# Substitutions in a minibinder against a ribonuclease P protein

The target was the ribonuclease P protein component from Nitrospiraceae.

Target sequence: MSDVSSRCPPVFLKKTEDFERVKREGKRITTRFFNVVSCRSGLGNPRVGIVVGRRLGNAVVRNRGKRIFRELVRHTYQNLLQDHDIVVFPKRPALELRHQRLQEIWTTTLISQELMFSPNPSCPPCQGGEMSVKRCVK

Starting binder sequence: GYERRRRAIRRRFSEYIEEDFLENLFEVVEESVAKGKSPRRFRRNYEVVMDNGVDYAEDNGRSPRRTRRAYLEAYPFFFSLYEDLRNQ

Structure prediction before any mutation:
């Protein structure tokens, strides 16, 4: 099982042009709790964008949502598919979940879309810079 | 008035608190007044924005301790603004 002390630091999307490219060209996944858009980047590492807009709620709700999803990404980043940009759009129901339940839904969704691999001790650990693309067989 | 005080707060704290977070804090003031939130609830909502701002600063290589200090230093200014609007 993966453990928190071995996590790679996540790389977050910051540039507007990266968000726009992923939204324009990416594959969309819709769930009750969040939407995800993903596309191949050709970089050696995953990158994650978190978009909290006014539709999610007021400043308090948006800040809470951003923090919840940052923590979710930190906990699961090592299992994300290499060479992909992933942008998540949290929805209000996700903010009402216990973190463990949100993590289960996030993980199940991304594994089913081949954007995340199962944490398995035989999988190569995530590393900075250019990395081999590998997948664990479930 | 209110707009002058917003500009003064921005000028004083913009070096330490990112503009997006300052705007979120003003939104907390305005909504807390509009919805009649108690001082205790105002402080809790302020702290939600502060906690995220500290996390953001740390992700960008800034000291979380210095950043938190800046938000705590700013708190009386935002609280004063909230109280004044609440009483008018």
């Amino acid at each position: 099982m993966s453990d928190v002390s071995s996590r790679c630091p996540p790389v977050f999307l910051k540039k507007t042009e990266d968000f726009e490219r992923v939204k324009r060209e990416g594959k969309r996944i819709t769930t009750r709790f969040f939407n995800v858009v993903s596309c191949r980047s050709g970089l050696g590492n995953p990158r994650v964008g978190i978009v909290v807009g006014r539709r999610l709620g007021n400043a308090v709700v948006r800040n809470r949502g951003k923090r919840i999803f940052r923590e979710l990404v930190r906990h699961t980043y090592q299992n994300l598919l290499q060479d992909h940009d992933i942008v998540v759009f949290p929805k209000r129901p996700a903010l009402e979940l216990r973190h463990q339940r949100l993590q289960e839904i996030w993980t199940t969704t991304l594994i089913s879309q081949e954007l995340m691999f199962s944490p398995n001790p035989s999988c190569p650990p995530c590393q900075g810079g250019e990395m081999s693309v590998k997948r664990c067989v479930k | 008035g209110y707009e002058r005080r917003r500009r003064a707060i921005r000028r004083r704290f913009s070096e330490y608190i990112e503009e997006d977070f300052l705007e979120n804090l003003f939104e907390v003031v305005e909504e807390s007044v509009a919805k009649g939130k108690s001082p205790r609830r105002f402080r809790r909502n302020y702290e939600v924005v502060m906690d995220n701002g500290v996390d953001y600063a740390e992700d960008n290589g800034r000291s979380p301790r210095r950043t938190r200090r800046a938000y705590l230093e700013a708190y009386p200014f935002f609280f004063s603004l909230y109280e004044d609007l609440r009483n008018q």

All structures and binding effects described here were computed, and none was measured in an experiment.

## Contacts with target A59, V60, R62 and R67

The first candidate, E27S in binder helix 2, ranked far worse than the starting design. Binder E27 had formed a salt bridge with target R62, and it both lay against target A59 and hydrogen-bonded to its backbone. The variant could not be placed reliably on the target. Serine is short and uncharged, so it probably could neither reach that backbone nor complement the arginine. The starting design remained the running best.

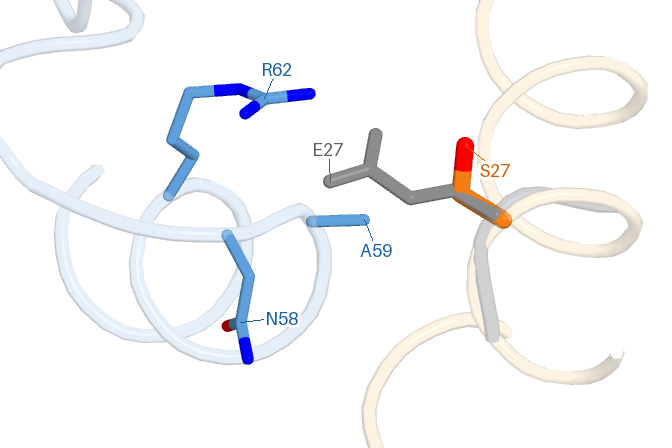
E27S overlaid on the earlier design's pose near target N58, A59 and R62, with the old side chain in gray, the new one in orange and target residues in blue. Throughout, dashed lines are the polar contacts of just the one model drawn; only those that persist from model to model count as bonds in the text.

D51P, in binder helix 3, was computed to be strongly unfavorable. The aspartate had rested against target R67 in a salt bridge, and no dependable complex was obtained with proline. Because proline lacks the backbone amide hydrogen that a helix relies on, a likely cause was distortion of helix 3, which carried much of the interface.

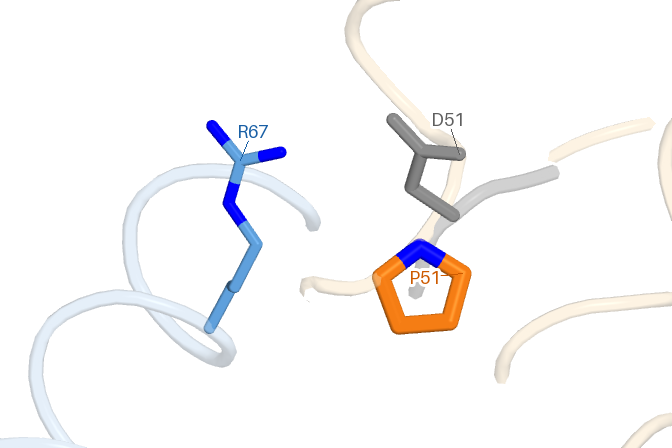
The binder substitution D51P beside target R67.

With N45F, also in helix 3, the binder was predicted to bind much more weakly. N45 had sat against target V60, whereas the variant had no well-defined binding geometry. Although a valine might seem a natural partner for phenylalanine, the rigid ring may have been too bulky for this site.

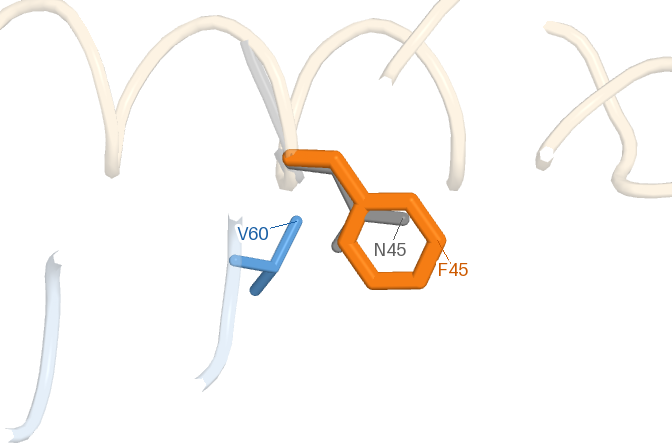
N45F superimposed on the earlier design's pose, next to target V60.

The E27M candidate ranked far below the starting design, which stayed the running best. Its position on the target was uncertain. Methionine has roughly the reach of glutamate but no carboxylate to offer target R62 or the backbone of target A59. Together with E27S, this suggested that position 27 depended on the acidic group and that length alone was insufficient.

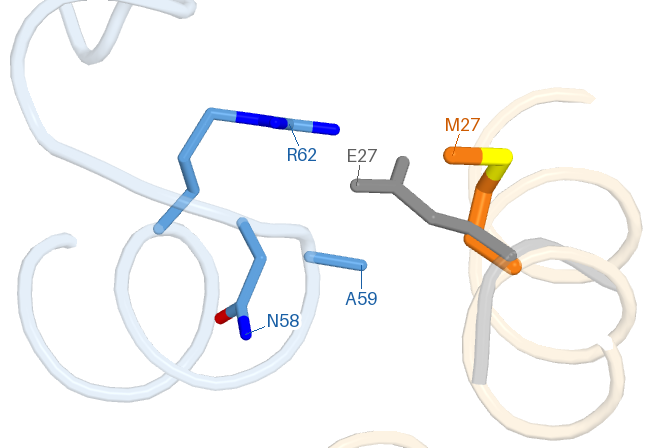
E27M overlaid on the earlier design's pose, with target N58, A59 and R62.

## The surface around target N63 and K66

F21Q, in binder helix 2, was computed to be strongly favorable. The phenylalanine had only grazed target N63, whereas the glutamine formed a hydrogen bond with it. Elsewhere, binder D59 came into contact with target F12. An amide can both donate and accept hydrogen bonds, which plausibly suited the asparagine better than a loosely engaged aromatic ring. This candidate became the running best.

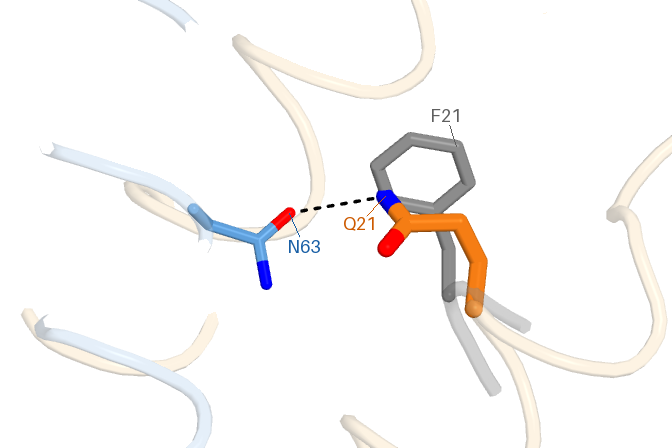
The binder substitution F21Q beside target N63.

On that background, N52Q in helix 3 ranked far worse and was not kept. Binder N52 had hydrogen-bonded to target N63 while fitting against both N63 and R67, and the variant gave no trustworthy model of the complex. Glutamine retains the amide but adds a methylene, so the result pointed to a site where the exact placement of that group mattered.

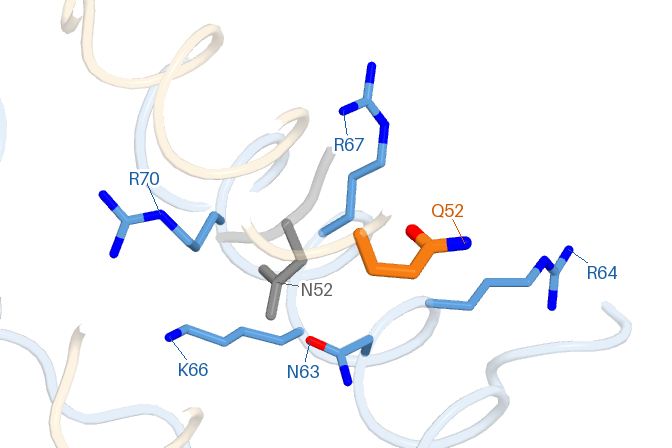
N52Q among target N63, R64, K66, R67 and R70.

The helix 3 substitution Y56E gave a candidate predicted to bind more tightly. The tyrosine had leaned on target R70. Glutamate preserved that contact and added a salt bridge to target K66, although the hydrogen bond between binder N60 and target K14 was lost. Placing an acid between a lysine and an arginine apparently outweighed this loss. Y56E joined F21Q in the running best.

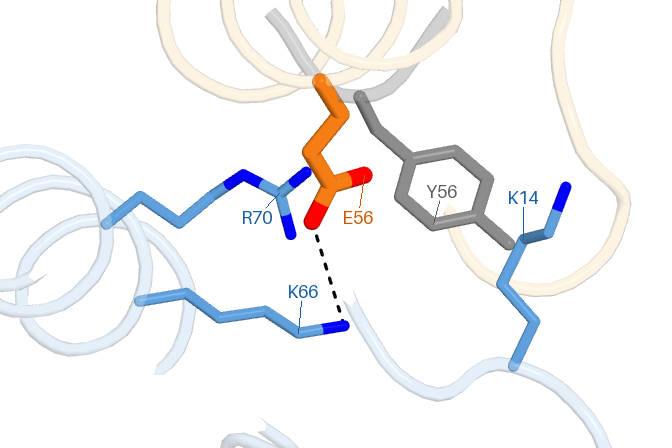
Y56E with target K14, K66 and R70.

## Target V60 and the surrounding polar contacts

V48M, in binder helix 3, ranked worse than the running best. The valine had made a nonpolar contact with target V60, and methionine kept it while also reaching target R64. The contacts did not explain the decline. One possibility is that a long, flexible side chain cost more to hold in place than the compact valine.

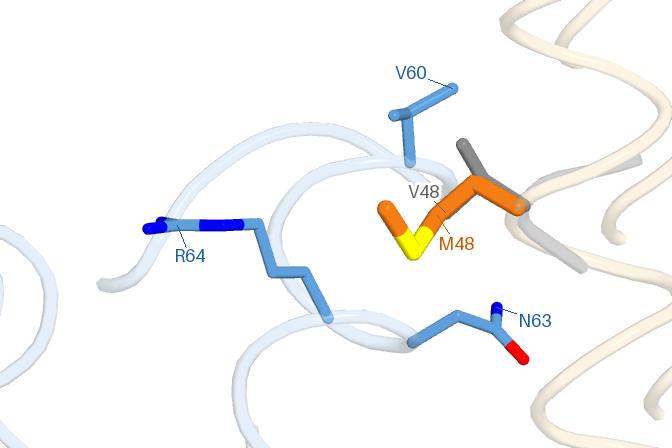
V48M near target V60, N63 and R64.

A candidate combining E27S in helix 2 with D59Y in helix 3 was predicted to bind far more weakly. In the running best, binder E27 paired with target R54 and R62 and retained its hold on A59. Binder D59 lay against target F12 and R70 and formed salt bridges with R70 and R74. The variant, lacking both acids, had no reliable placement. Since E27S alone had been very damaging on the starting design, the effect of D59Y could not be separated.

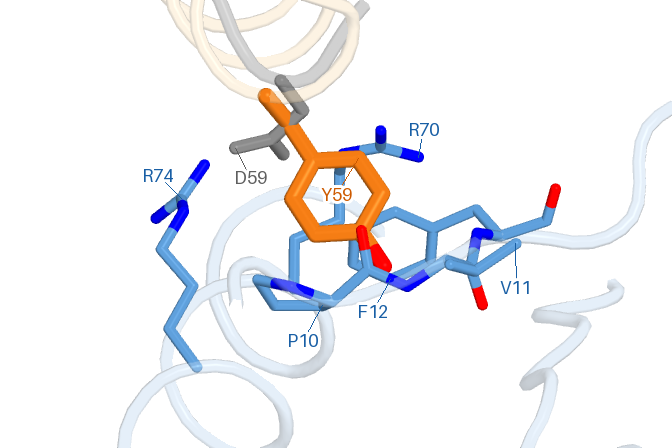
D59Y superimposed on the earlier design's pose, with target P10, V11, F12, R70 and R74.

V48Y was computed to be unfavorable. Like methionine, tyrosine maintained the contact with target V60 and extended to target R64, so no lost contact accounted for the outcome. A flexible side chain and an aromatic one had now both ranked below valine, suggesting that binder position 48 preferred a compact residue.

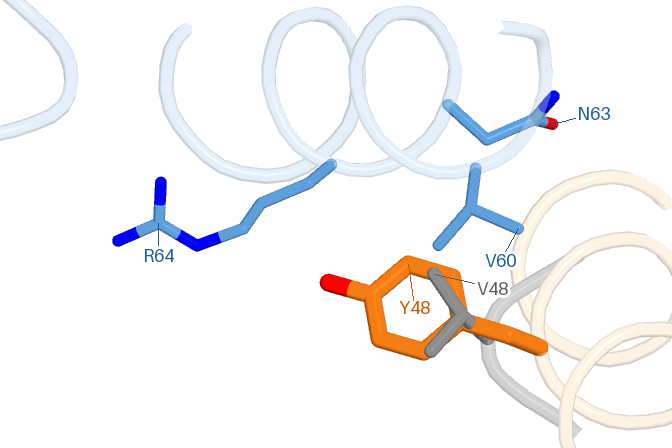
V48Y near target V60, N63 and R64.

Together, N24G in helix 2 and N45L in helix 3 ranked worse, leaving the running best unchanged. Binder N24 had contacted target A59 and hydrogen-bonded to target R62, whereas glycine only brushed A59. Binder L45 met target V60, as the asparagine had. The missing hydrogen bond and glycine's tendency to destabilize helices offered a reasonable explanation, but neither substitution was tested alone, and the leucine may have contributed.

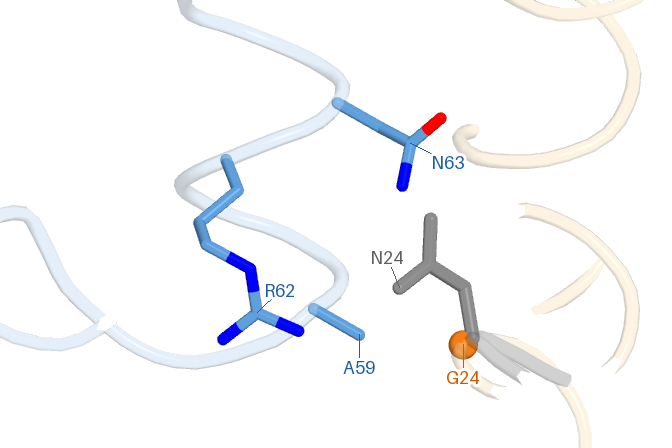
N24G with target A59, R62 and N63.

## Side chains facing target R67 and N63

The D55K candidate, altered in helix 3, was predicted to bind more weakly. Binder D55 had lain against target R67 and formed a salt bridge with it. Lysine gave up those interactions and put a positive charge near target R74, and binder D59 also lost its close packing with target R70. Reversing a charge opposite this arginine-rich surface probably exchanged attraction for repulsion.

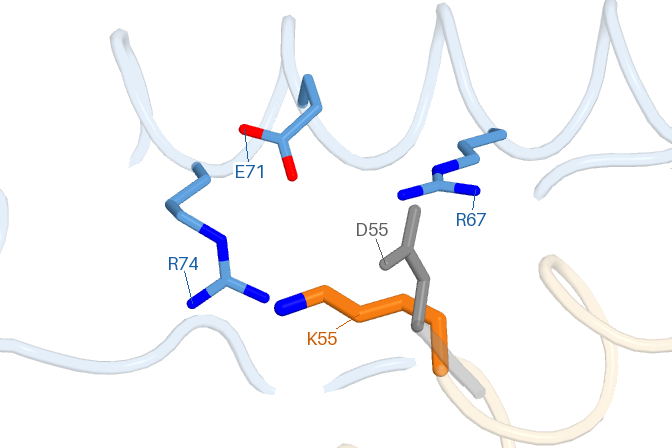
D55K with target R67, E71 and R74.

Q21S, in helix 2, ranked worse than the running best. The glutamine's hydrogen bond to target N63 disappeared, and serine made no persistent contact with the target, although binder V48 gained a contact with N63. In light of the earlier phenylalanine, position 21 seemed to need both a polar group and enough length to deliver it. Q21 was retained.

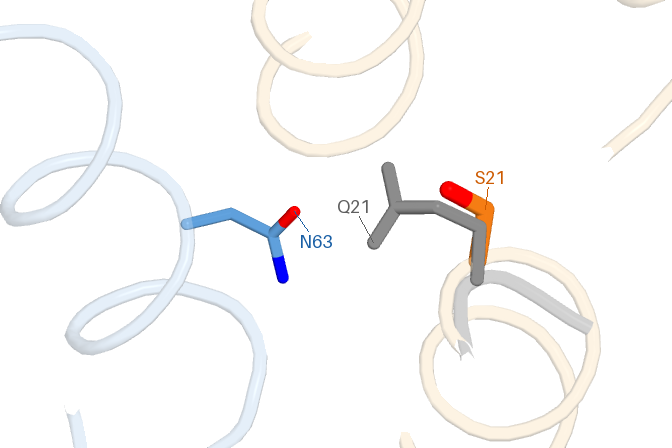
The binder substitution Q21S beside target N63.

Pairing V49G with D55K, both in helix 3, was computed to be highly unfavorable. Binder V49 had rested on target N63 and D55 had paired with target R67, but the variant's binding arrangement could not be determined with confidence. The decline was larger than for D55K alone, implying an added cost from glycine, perhaps through lost packing or a less stable helix.

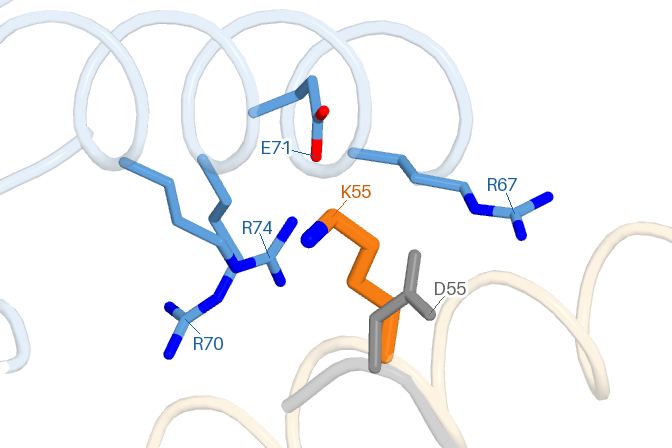
D55K overlaid on the earlier design's pose, with target R67, R70, E71 and R74.

D51N ranked about level with the running best and was not carried forward. The asparagine stayed against target R67 but, being neutral, no longer formed the salt bridge. That charge pair therefore appeared to contribute little, which supported helix disruption as the reason for the earlier proline result.

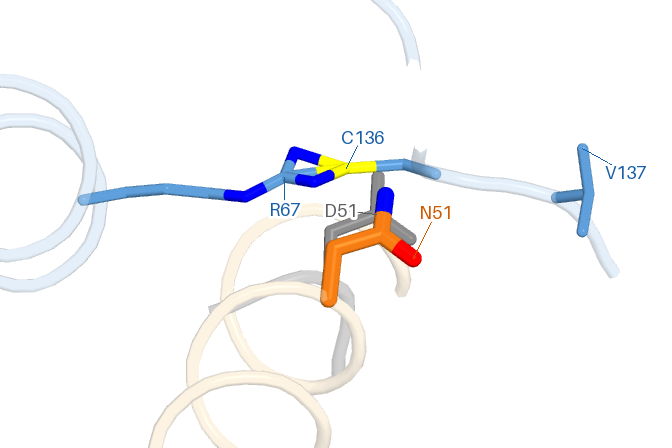
D51N with target R67, C136 and V137.

With D51E, predicted binding was essentially unchanged, and the running best kept its aspartate. Glutamate touched target R67 without forming a salt bridge, despite retaining the negative charge. Binder position 51 thus seemed tolerant of modest changes in either length or charge.

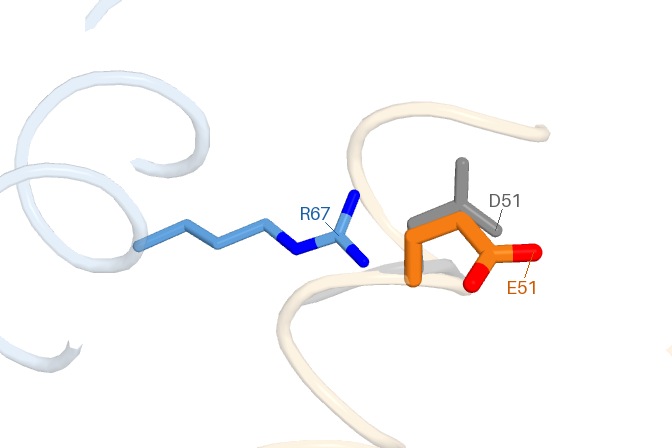
The binder substitution D51E beside target R67.

## Target K66 and other basic residues

D20L and E27L, introduced together in helix 2, ranked far worse. Binder D20 had made only marginal contact with target K66, while E27 had engaged target R54, R62 and A59. No credible complex emerged for the variant. The outcome matched those of every other candidate lacking E27, so loss of that carboxylate may have been sufficient, and the effect of D20L remained unresolved.

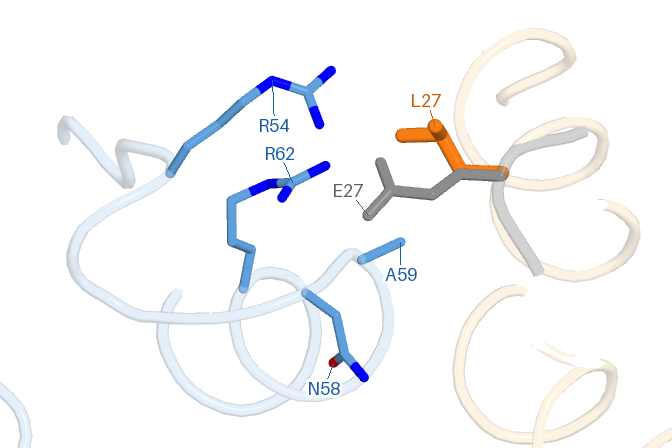
E27L superimposed on the earlier design's pose, with target R54, N58, A59 and R62.

The candidate carrying D20E in helix 2 and N60E in helix 3 was predicted to bind more tightly and became the running best. Where binder D20 had scarcely reached target K66, the longer E20 formed a salt bridge. Binder N60 had only skimmed target K14 and R70, whereas E60 lay against K14 and formed salt bridges with both.

In the binder's loops, E18 gained a salt bridge to target K14, while the binder's own R62 came near that lysine, a potentially repulsive arrangement. Better pairing with the basic surface probably explained the net gain, although it could not be assigned to either substitution individually.

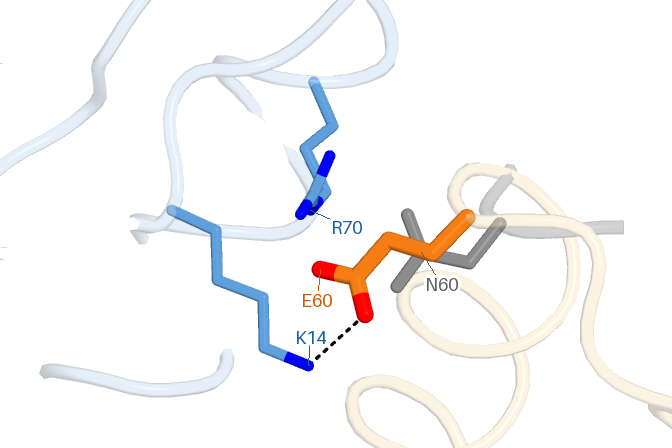
N60E with target K14 and R70.

## The interface as a whole

The best design overall carried D20E, F21Q, Y56E and N60E. It ranked far better than the starting design, and its interface was predicted with confidence.

Final binder sequence: GYERRRRAIRRRFSEYIEEEQLENLFEVVEESVAKGKSPRRFRRNYEVVMDNGVDEAEDEGRSPRRTRRAYLEAYPFFFSLYEDLRNQ

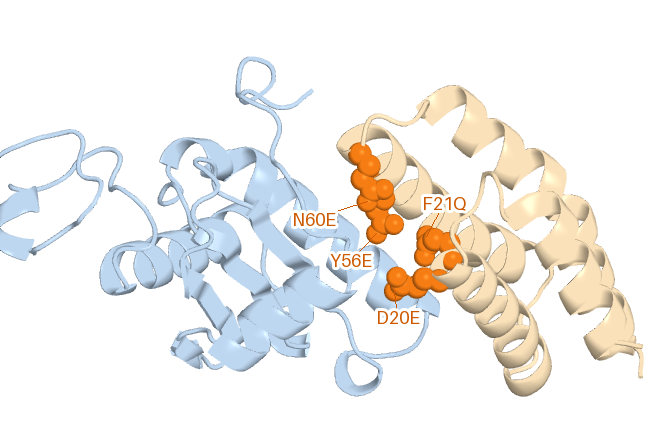
The final complex, with the target in pale blue, the binder in pale orange and side chains that differ from the start as orange spheres.

The predictions favored a binder that presented acidic side chains from helices 2 and 3 to the target's lysines and arginines. The clearest case was binder E27, which engaged target R54, R62 and the A59 backbone. Glutamate was also preferred at binder position 56, opposite target K66 and R70, and jointly at positions 20 and 60, where it reached target K66, K14 and R70. Binder D55 and D59 extended this pairing to target R67, R70 and R74, although D59 was never varied alone. The salt bridge at binder position 51 appeared dispensable.

Around target N63, the predictions favored amides of particular lengths, with glutamine at binder position 21 and asparagine at 52. Binder N24 and E31 supplied further hydrogen bonds to target R62 and N58, but their individual importance was not established. Valines at binder positions 48 and 49 suited the contacts with target V60 and N63, with N45 alongside V60.

The changes to avoid, according to these predictions, were replacement of E27, a positive charge at binder position 55, bulky side chains at 45 or 48, a longer amide at 52 and proline within helix 3. Glycine in the contacting helices also appeared unfavorable, though it was examined only alongside other substitutions.